The starting design was a 65-residue minibinder that rested two helices against protein-ribulosamine 3-kinase from Tremellomycetes. Every gain or loss in binding described here, like every structure, came from computation and not from experiment.

Target sequence, possibly a single domain of the protein: MPSMHPLISEIFSESSISLTDLQDCSNGIYLHKSTGQKYFTKVQFDIEQMKGEIEGLKEMYKTAGNTGLIPKVLGFKINQDKKESVMVTQYFELNSSSSSKEEFQKELGFKLSKMHNLPPEKEEKGKDKDKSNYNNNEKDKFGFYVNTHCGITKQNNEFTENWEEFFRDKRLGDLINRIEDSTINKEWEIMKEKTIPILLRSFNPPPKPVVLHGDLWSGNKGFDLISKSVVIFDPACYFGHNEADLGITHMFGGFTKDFYDSYHSIHPKSKPYYEERQKLYELYHHLNHTLMFGGGYKSGTLSIMRNLNDWAKDKEIP

Starting binder sequence: MTEAQKELKKILEGQMAEAMEEMLELMRQLDAAGGDDEEKEIAKAKLGENHFVMDNILKQLKALE

Computed backbone of the complex, before any changes:
Amino acid sequence: MPSMHPLISEIFSESSISLTDLQDCSNGIYLHKSTGQKYFTKVQFDIEQMKGEIEGLKEMYKTAGNTGLIPKVLGFKINQDKKESVMVTQYFELNSSSSSKEEFQKELGFKLSKMHNLPPEKEEKGKDKDKSNYNNNEKDKFGFYVNTHCGITKQNNEFTENWEEFFRDKRLGDLINRIEDSTINKEWEIMKEKTIPILLRSFNPPPKPVVLHGDLWSGNKGFDLISKSVVIFDPACYFGHNEADLGITHMFGGFTKDFYDSYHSIHPKSKPYYEERQKLYELYHHLNHTLMFGGGYKSGTLSIMRNLNDWAKDKEIP
Amino acid sequence: MTEAQKELKKILEGQMAEAMEEMLELMRQLDAAGGDDEEKEIAKAKLGENHFVMDNILKQLKALE
């Protein structure tokens, strides 16, 4: 039986969890025998990637933690001498067969809509709304405190005041530059000059930054048998337009009309061009999969780019 | 890199090549579905399973670098 990493044992001890009350379930999973709660532990030498994941989970927890949607972070520690980091989070025991049910889809849509609200402490009871714990220097800015990863792809989260500029340059453009494909670059020049301004400048009102999961595909959601809750995990977190979180939901199936209806009952679809913007948000993930895996994802990427560019050719830039 | 790690890397590369062949077939099925929403949903679900496999292989290959 592998011994527990010293920093992981520190996290458990600091959380008042006796090591004698833990059962090793293999693969870094521990059962707290007295409560039935399971914990996921991980050791990683890519400190930046783990820090990004942890900071993302903490931020999503601020708006959605009371719903049970987001795994709680128990602790995070860095050993600078060994250039390693460790984390301990809530472990979800997933039931994959429940994720297609109407009740699951409605609950997911509702909980995600709550996550996309401002943190509760920004809401003042009565009259003093100008005090905010939401980081005054980054108020109304898109990005994040640290870089995060979508899959193995590092995301540039440098704070930017304008959503069009952020998504154009730090999401789509960043991937386009890494892929270095002449056919994609040709469509990108058209998209950058016309399609993107039309889609991302047409909002009324302009989008406000909210915390995003950033990688919400069917493999990153489930029903937790321990908490009896709809849950999401493995984020690529940043502050963005709420509807950008829906882009990848179209790629791999597993999200039904019940999900979207529930979500949009709280956050109505933006106007104009919601449907075309959804394709633009989905395009980020097609580009990322083209970067990571190549092959068949490139033709899907080009199809989206060409369809959006053709749609935009008779439109006026706002 | 150890001889065991070199052998594991070769196995993972073979598994990735097989998963990429499956990806290409699933992409063809998605294109062939046209406007059929049920066929599209089936193909997308299989593509998601394939994506899970490829993502896991990629993470393991990165850990060997």
């Amino acid at each position: 039986m592998p011994s527990m990493h010293p920093l992981i044992s520190e996290i458990f001890s600091e959380s008042s969890i006796s090591l004698t009350d833990l059962q090793d379930c293999s693969n870094g999973i521990y059962l707290h025998k007295s409560t039935g709660q399971k914990y996921f532990t991980k050791v990683q030498f890519d400190i930046e990637q783990m820090k990004g994941e942890i900071e993302g989970l903490k931020e999503m927890y601020k708006t959605a933690g009371n719903t049970g949607l987001i795994p709680k972070v128990l602790g995070f520690k860095i050993n600078q001498d060994k250039k390693e980091s460790v984390m301990v989070t809530q472990y979800f025991e997933l039931n994959s067969s429940s994720s297609s049910k109407e009740e699951f889809q409605k609950e997911l849509g509702f909980k995600l809509s709550k996550m996309h609200n401002l943190p509760p402490e920004k809401e003042e009871k009565g009259k003093d709304k100008d005090k905010s714990n939401y980081n005054n220097n980054e108020k109304d800015k898109f990005g994040f405190y640290v870089n995060t990863h979508c899959g193995i792809t590092k995301q540039n989260n440098e704070f930017t005041e304008n959503w069009e500029e952020f998504f154009r340059d730090k999401r789509l453009g960043d991937l386009i530059n890494r892929i270095e494909d002449s056919t994609i670059n040709k469509e990108w020049e058209i998209m950058k000059e016309k399609t993107i301004p039309i889609l991302l400048r047409s909002f009324n009102p302009p989008p406000k930054p909210v915390v995003l999961h950033g990688d919400l595909w069917s493999g990153n959601k489930g029903f937790d048998l321990i908490s009896k809750s709809v849950v999401i995990f493995d984020p690529a977190c940043y502050f963005g337009h709420n509807e950008a979180d829906l882009g990848i939901t179209h790629m791999f199936g597993g999200f039904t009309k019940d999900f979207y209806d529930s979500y949009h009952s709280i956050h109505p679809k933006s106007k104009p061009y919601y449907e075309e913007r959804q394709k633009l948000y989905e395009l980020y993930h097609h580009l990322n999969h083209t970067l990571m895996f190549g092959g068949g994802y490139k033709s899907g990427t080009l199809s989206i780019m060409r369809n959006l560019n053709d749609w935009a050719k008779d439109k006026e830039i706002p | 890199m150890t001889e065991a790690q070199k052998e594991l890397k070769k196995i993972l590369e073979g598994q990735m090549a097989e998963a990429m062949e499956e990806m290409l077939e699933l992409m063809r099925q998605l294109d062939a579905a046209g406007g059929d929403d049920e066929e599209k949903e089936i193909a997308k679900a299989k593509l998601g399973e394939n994506h899970f496999v490829m993502d896991n292989i990629l993470k393991q290959l990165k850990a060997l670098e």

The binder's second helix made most of the contacts. Its Lys44 hydrogen-bonded to the backbone of target His250, its Leu47 lay against target Phe252, and its His51 sat among target Trp217, Phe252, His289 and Phe293. Further along, binder Met54 and Leu58 covered target Phe293. From the first helix, Met23 and Met27 reached target Tyr297.

The first candidate carried p.Met23Tyr, and the modelled interaction got stronger. The tyrosine lay against target Tyr297, as the methionine had. Binder Met20 and Met54 now met that ring too, while binder Met27 lost its contacts there and binder His51 lost its hydrogen bond to target His289. An aromatic side chain probably gave the target tyrosine a broader, more rigid partner. This became the best design so far.

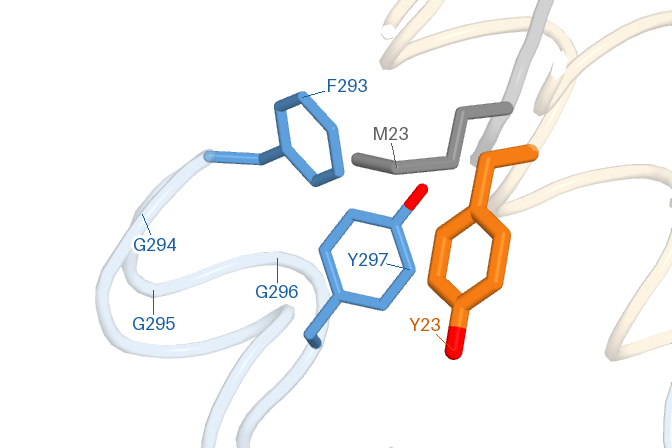
The p.Met23Tyr change near target Phe293 to Tyr297, with the old side chain in gray, the new one in orange and target residues in blue. These views use one predicted model apiece and draw its polar contacts as dashes; a bond that most other predictions lack is treated as absent in the text.

With p.Leu47Met/p.Met54His, the modelled interaction became much weaker than in the best design so far, and both changes were dropped. Binder Met47 still touched target Phe252, and binder His54 stayed against target Phe293 and Tyr297, even adding a hydrogen bond to the latter. However, the binder's Met16 and Met20 lost target Phe293, and its Leu24 lost target Gly296. A poorer seat for the first helix may have been the cost, though neither change could be singled out.

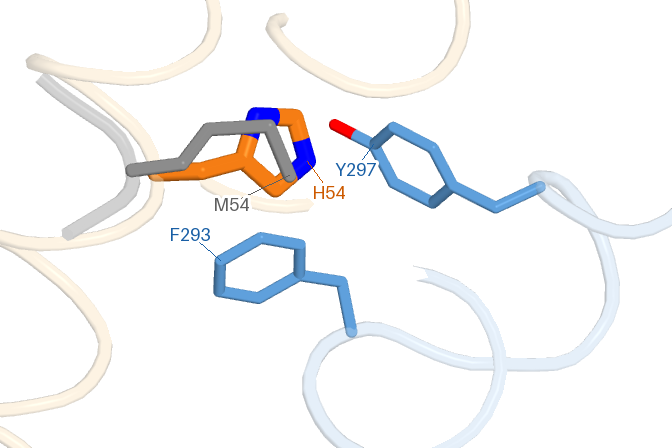
The p.Met54His change beside target Phe293 and Tyr297.

The pair p.Asp55Leu/p.Leu58Ala strengthened the modelled interaction. Binder Asp55 had only grazed the target, whereas the leucine settled against target Gly151, Met292 and Phe293. Binder Ala58 kept target Phe293 but gave up Met292 and Ile152, and binder Lys59 picked up the isoleucine. Replacing a carboxylate with hydrocarbon beside a nonpolar patch plausibly helped, although the two changes were not separated. Both were carried forward.

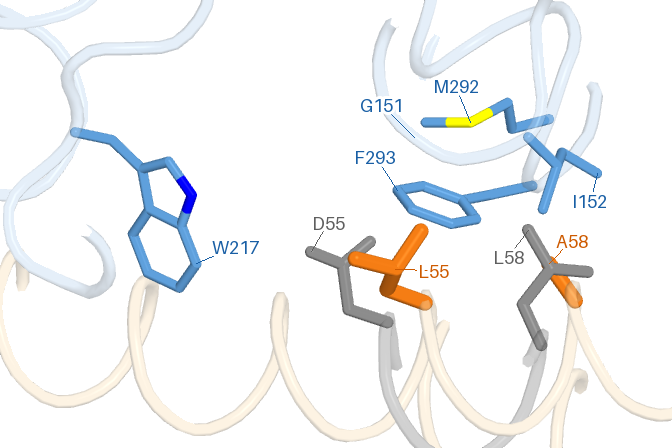
The p.Asp55Leu/p.Leu58Ala changes with target Gly151, Ile152, Trp217, Met292 and Phe293.

Next, p.His51Phe/p.Met54Lys left the modelled interaction about the same and was not kept. Binder Phe51 met the same target rings as the histidine, suggesting that one flat side chain could stand in for another. Binder Lys54 lay along target Phe293 and Tyr297 and hydrogen-bonded to the tyrosine. Lysine has a long hydrocarbon stem, which may have done the methionine's job.

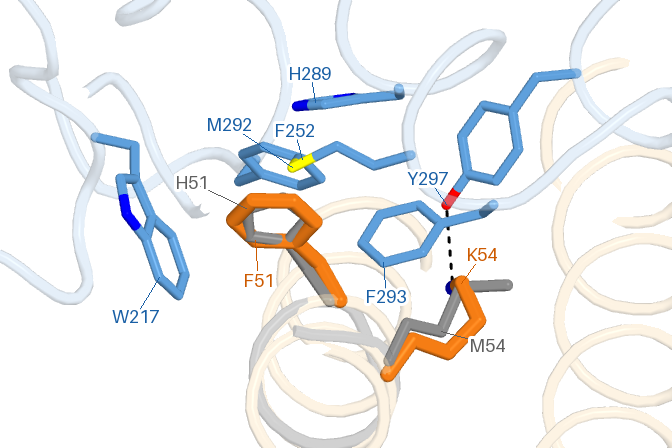
The p.His51Phe/p.Met54Lys changes among target Trp217, Phe252, His289, Phe293 and Tyr297.

The candidate p.Met16Trp/p.His51Ile gave a weaker modelled interaction and was set aside. Binder Trp16 retained the contact with target Phe293, and binder Ile51 kept the histidine's neighbours while also reaching target Tyr297. Binder Met20, however, came away from target Phe293, Gly294 and Gly296. Either the bulky indole or the branched isoleucine could have disturbed the fit.

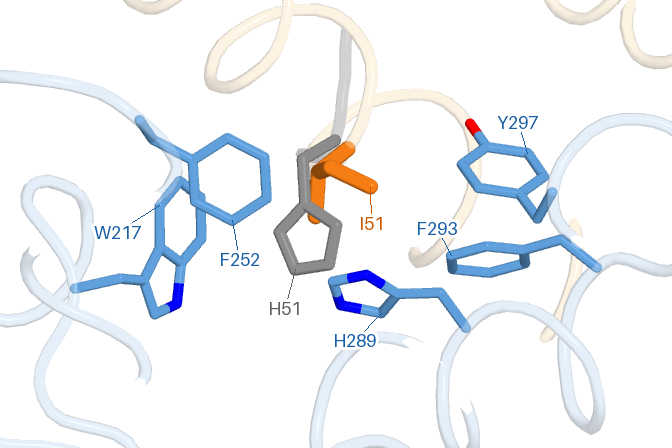
The p.His51Ile change among target Trp217, Phe252, His289, Phe293 and Tyr297.

After p.Glu41Val/p.Gly48Tyr, the modelled interaction was far weaker, so the best design so far stood. Valine lost the glutamate's contact with target Gly253 and its hydrogen bond to the backbone of target Gly254. Binder Gly48 had merely brushed target Trp217 and Phe252, while the tyrosine pressed against target Trp217, Ser218 and Gly219. Binder Leu55 also lost target Gly151. A large ring may have crowded a place where the helix ran close to the target, but its effect was not isolated.

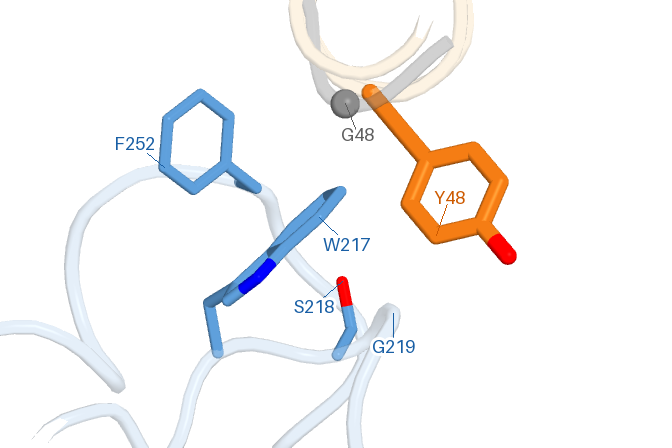
The p.Gly48Tyr change near target Trp217, Ser218, Gly219 and Phe252.

Introducing p.His51Arg/p.Lys59Tyr made little difference to the modelled interaction, and neither change was retained. Binder Arg51 formed a salt bridge with target Asp215 and a hydrogen bond to target His289, but no longer touched target Phe293. Binder Tyr59 stayed on target Ile152 and hydrogen-bonded to the target's Gln49 and Gly151 backbone, while binder Lys62 lost its bond to the backbone of target Ile152. The new polar contacts may only have repaid those losses and the cost of shedding water.

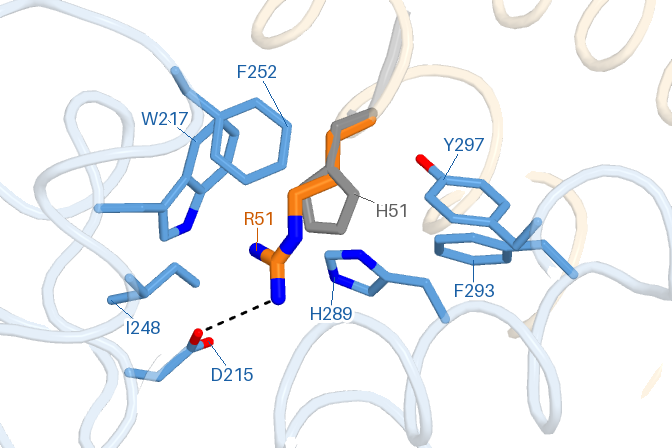
The p.His51Arg change with target Asp215, Trp217, Phe252, His289 and Phe293.

For p.Lys44Arg/p.Met54Phe, the modelled interaction was essentially unchanged, and the pair went no further. Binder Arg44 remained against target Phe252 and Gly253 but lacked the lysine's hydrogen bond to target His250 and its contact with target Met251. Binder Phe54 touched target Phe293 and Tyr297, as the methionine had. Both changes may have been tolerated, or a gain from one may have hidden a loss from the other.

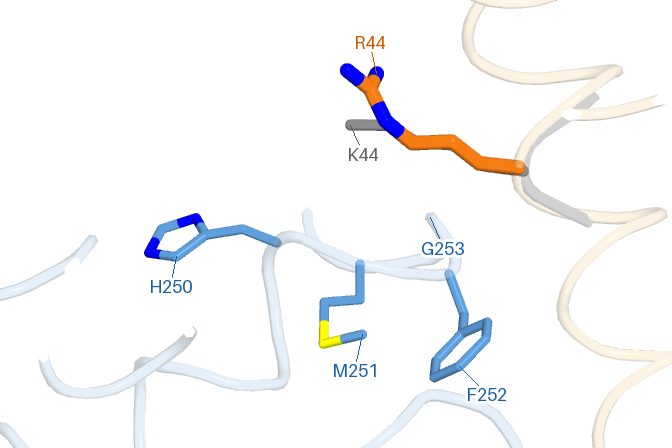
The p.Lys44Arg change beside target His250, Met251, Phe252 and Gly253.

The combination p.Phe52Gln/p.Met54Lys held the modelled interaction about level and was not adopted. Binder Gln52 took over the phenylalanine's contact with target Trp217, and binder Lys54 again hydrogen-bonded to target Tyr297. That bond had now appeared with both histidine and lysine without an accompanying improvement, so it seemed to be worth little.

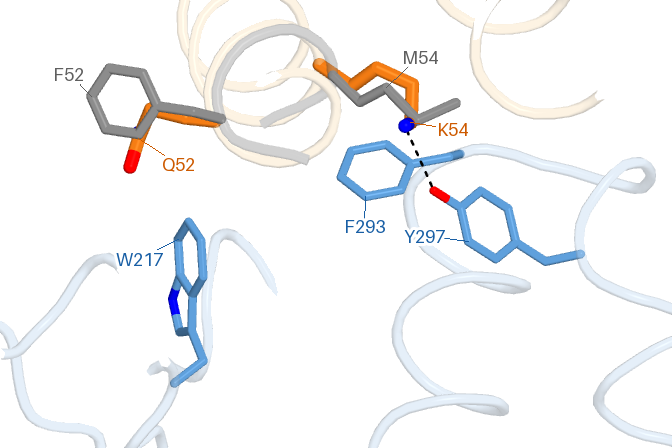
The p.Phe52Gln/p.Met54Lys changes with target Trp217, Phe293 and Tyr297.

Making p.Tyr23Leu/p.Ala58Phe weakened the modelled interaction greatly, and the candidate was discarded. Binder Leu23 touched target Gly296 and Tyr297, and binder Phe58 reached target Ile152 and Met292 as well as Phe293. Yet binder Met20 lost target Gly294, Gly296 and Tyr297, while binder Met27 returned to the target tyrosine. This largely reversed the rearrangement seen when binder Tyr23 arrived, so losing that ring was a likely contributor, though the phenylalanine may have shared the blame.

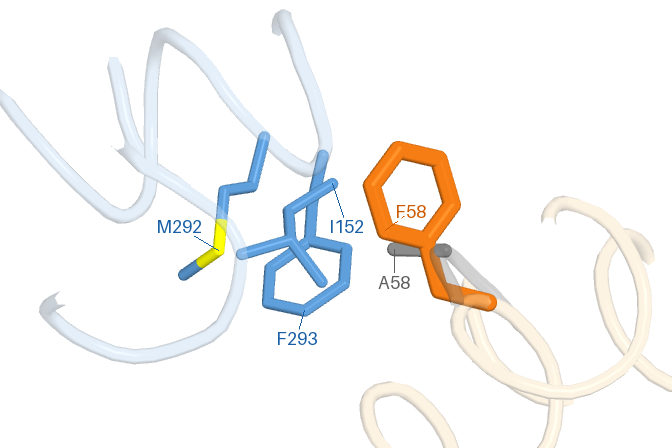
The p.Ala58Phe change beside target Ile152, Met292 and Phe293.

With p.Glu41Leu/p.Leu47Pro, the modelled interaction got much weaker, and the changes were rejected. The binder could not be placed reliably on the target, so there were no new contacts to compare. Previously, binder Glu41 had bonded to the backbone of target Gly254 and binder Leu47 had covered target Phe252. Proline lacks the amide hydrogen that a helix relies on and may have distorted the second helix.

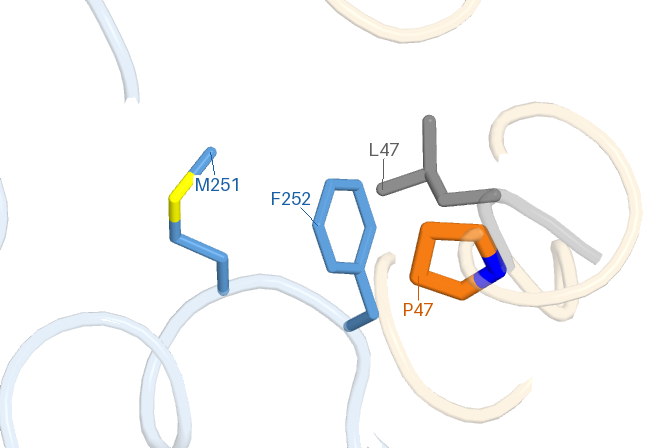
The p.Leu47Pro change near target Met251 and Phe252.

On its own, p.Phe52Gln left the modelled interaction much as it was and was not taken up. Glutamine lay against target Trp217 just as phenylalanine had, which suggested that this contact did not need an aromatic ring from the binder.

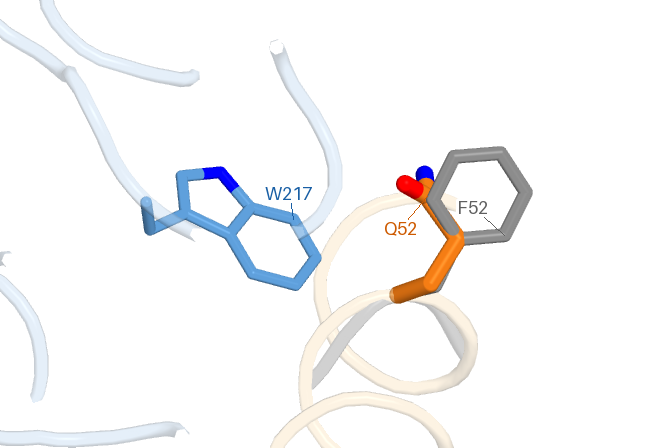
The p.Phe52Gln change beside target Trp217.

The single change p.Ala43Ile had no appreciable effect on the modelled interaction, and the alanine stayed. Neither side chain made lasting contact with the target, so the extra hydrocarbon presumably had no target surface to bury.

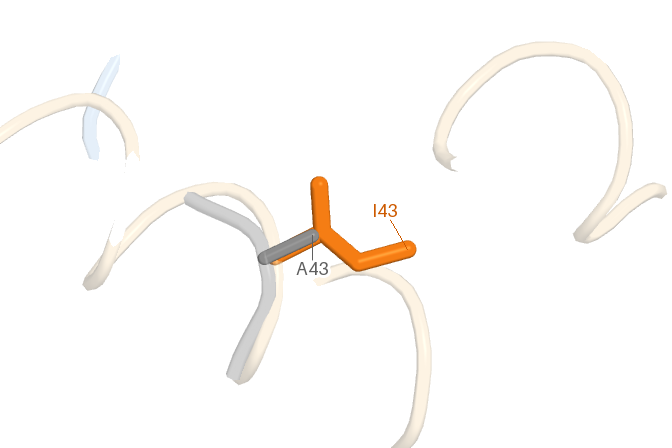
The p.Ala43Ile change, with no target residue near enough to be drawn.

When p.Ala19Gly/p.Phe52Gln was tried, the modelled interaction grew stronger, and this became the best design so far. Binder Ala19 had stayed clear of the target, and the glycine only skimmed target Tyr297. Binder Gln52 kept the contact with target Trp217, while binder Met20 lost target Phe293. Since the glutamine alone had made little difference, the gain pointed to the glycine, at least in this pairing. Removing a methyl group may have eased the first helix's fit, but the contacts did not clearly explain it.

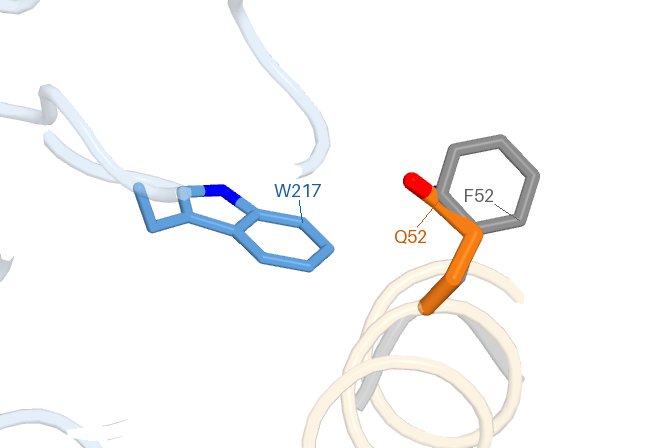
The p.Phe52Gln change of this pair, shown with target Trp217.

Under p.Ala58Arg, the modelled interaction stayed about the same, and the alanine was retained. The arginine extended beyond target Phe293 to Ile152 and Met292 and hydrogen-bonded to that methionine's backbone, while binder Lys59 lost target Ile152. The position evidently had room for a long, flexible side chain, but the gains and losses appeared to cancel.

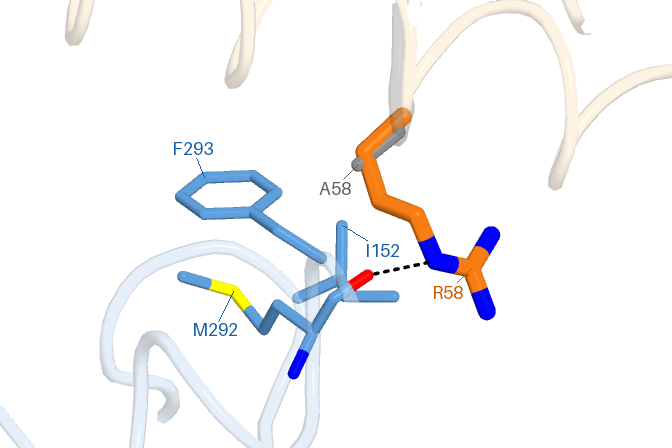
The p.Ala58Arg change with target Ile152, Met292 and Phe293.

The candidate p.Glu41Ala/p.Gln52Met produced a similar modelled interaction to the best design so far and was not kept. Alanine gave up the hydrogen bond to the backbone of target Gly254, binder Lys44 lost target Gly253, and binder Met52 maintained the contact with target Trp217. The glutamate's bond therefore looked dispensable, which shifted suspicion for the earlier losses involving binder position 41 toward the accompanying tyrosine and proline.

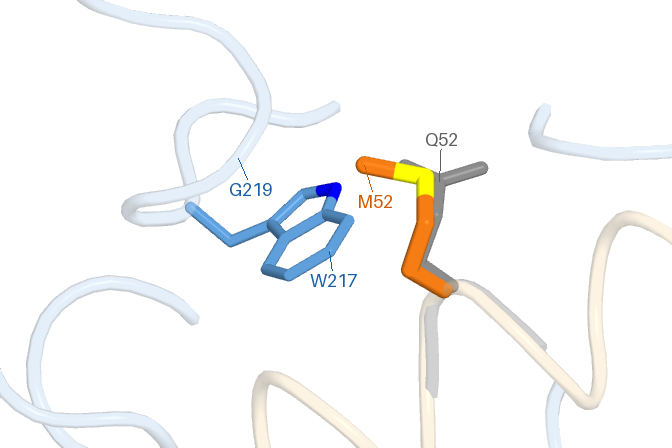
The p.Gln52Met change near target Trp217 and Gly219.

With p.Asn50Tyr/p.Leu55Phe, the modelled interaction weakened sharply, and neither change was carried forward. Binder Asn50 had lightly touched target Tyr297, and its replacement found no consistent partner. Binder Phe55 met target Gly151 and Phe293 but lost the leucine's contact with target Met292, and binder Gln52 came off target Trp217. The rigid ring may have suited this patch less well than leucine, although the two changes were not tested apart.

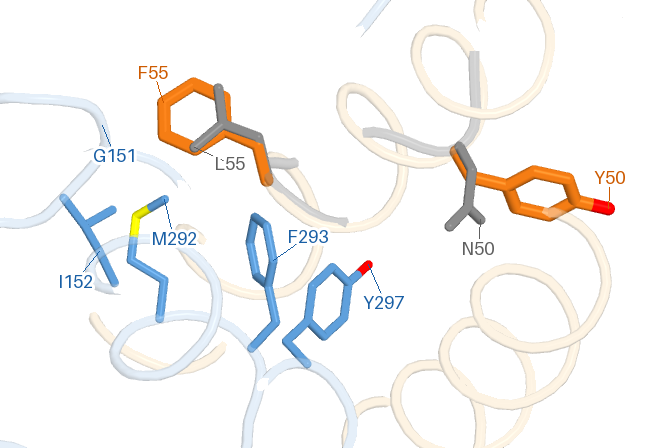
The p.Asn50Tyr/p.Leu55Phe changes with target Gly151, Ile152, Met292, Phe293 and Tyr297.

The best design overall carried p.Ala19Gly/p.Met23Tyr/p.Phe52Gln/p.Asp55Leu/p.Leu58Ala. Its modelled interaction was much stronger than that of the starting design, and its interface was predicted with confidence.

Final binder sequence: MTEAQKELKKILEGQMAEGMEEYLELMRQLDAAGGDDEEKEIAKAKLGENHQVMLNIAKQLKALE

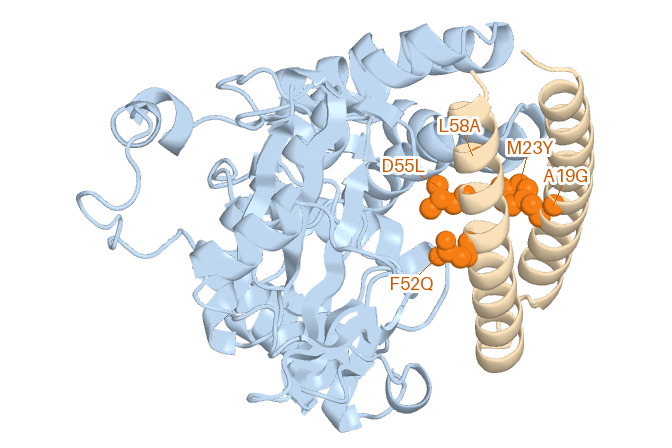
The whole final complex, with the target in pale blue, the binder in pale orange and the side chains that differ from the start as orange spheres.

Taken together, the predictions favored a binder that covered the target's Trp217, Phe252, Phe293 and Tyr297 with closely fitting, largely nonpolar side chains. On the binder's first helix, that meant tyrosine at 23 against target Tyr297, the clearest single gain, together with glycine at 19. Binder Met20 lay along target Gly294, Gly296 and Tyr297, and binder Met16 met target Phe293. On the second helix, the favored arrangement had leucine at 47 on target Phe252, histidine at 51 among the target's rings, and leucine in place of aspartate at 55 beside target Met292 and Phe293, paired with alanine at 58. Binder Glu41, Lys44 and Lys62 bonded to the target backbone at the edges.

The predictions allowed some freedom in the binder. Position 52 accepted phenylalanine, glutamine or methionine, and 58 accepted arginine. Within paired changes, 51 took phenylalanine or arginine, 54 took lysine or phenylalanine, and 41 took alanine. Added hydrogen bonds and a salt bridge brought no evident advantage. The changes to avoid, each seen only alongside another and so suspected but not proven, were methionine or proline at 47, leucine at 23, isoleucine at 51, histidine at 54, and large rings at 16, 48, 50, 55 or 58.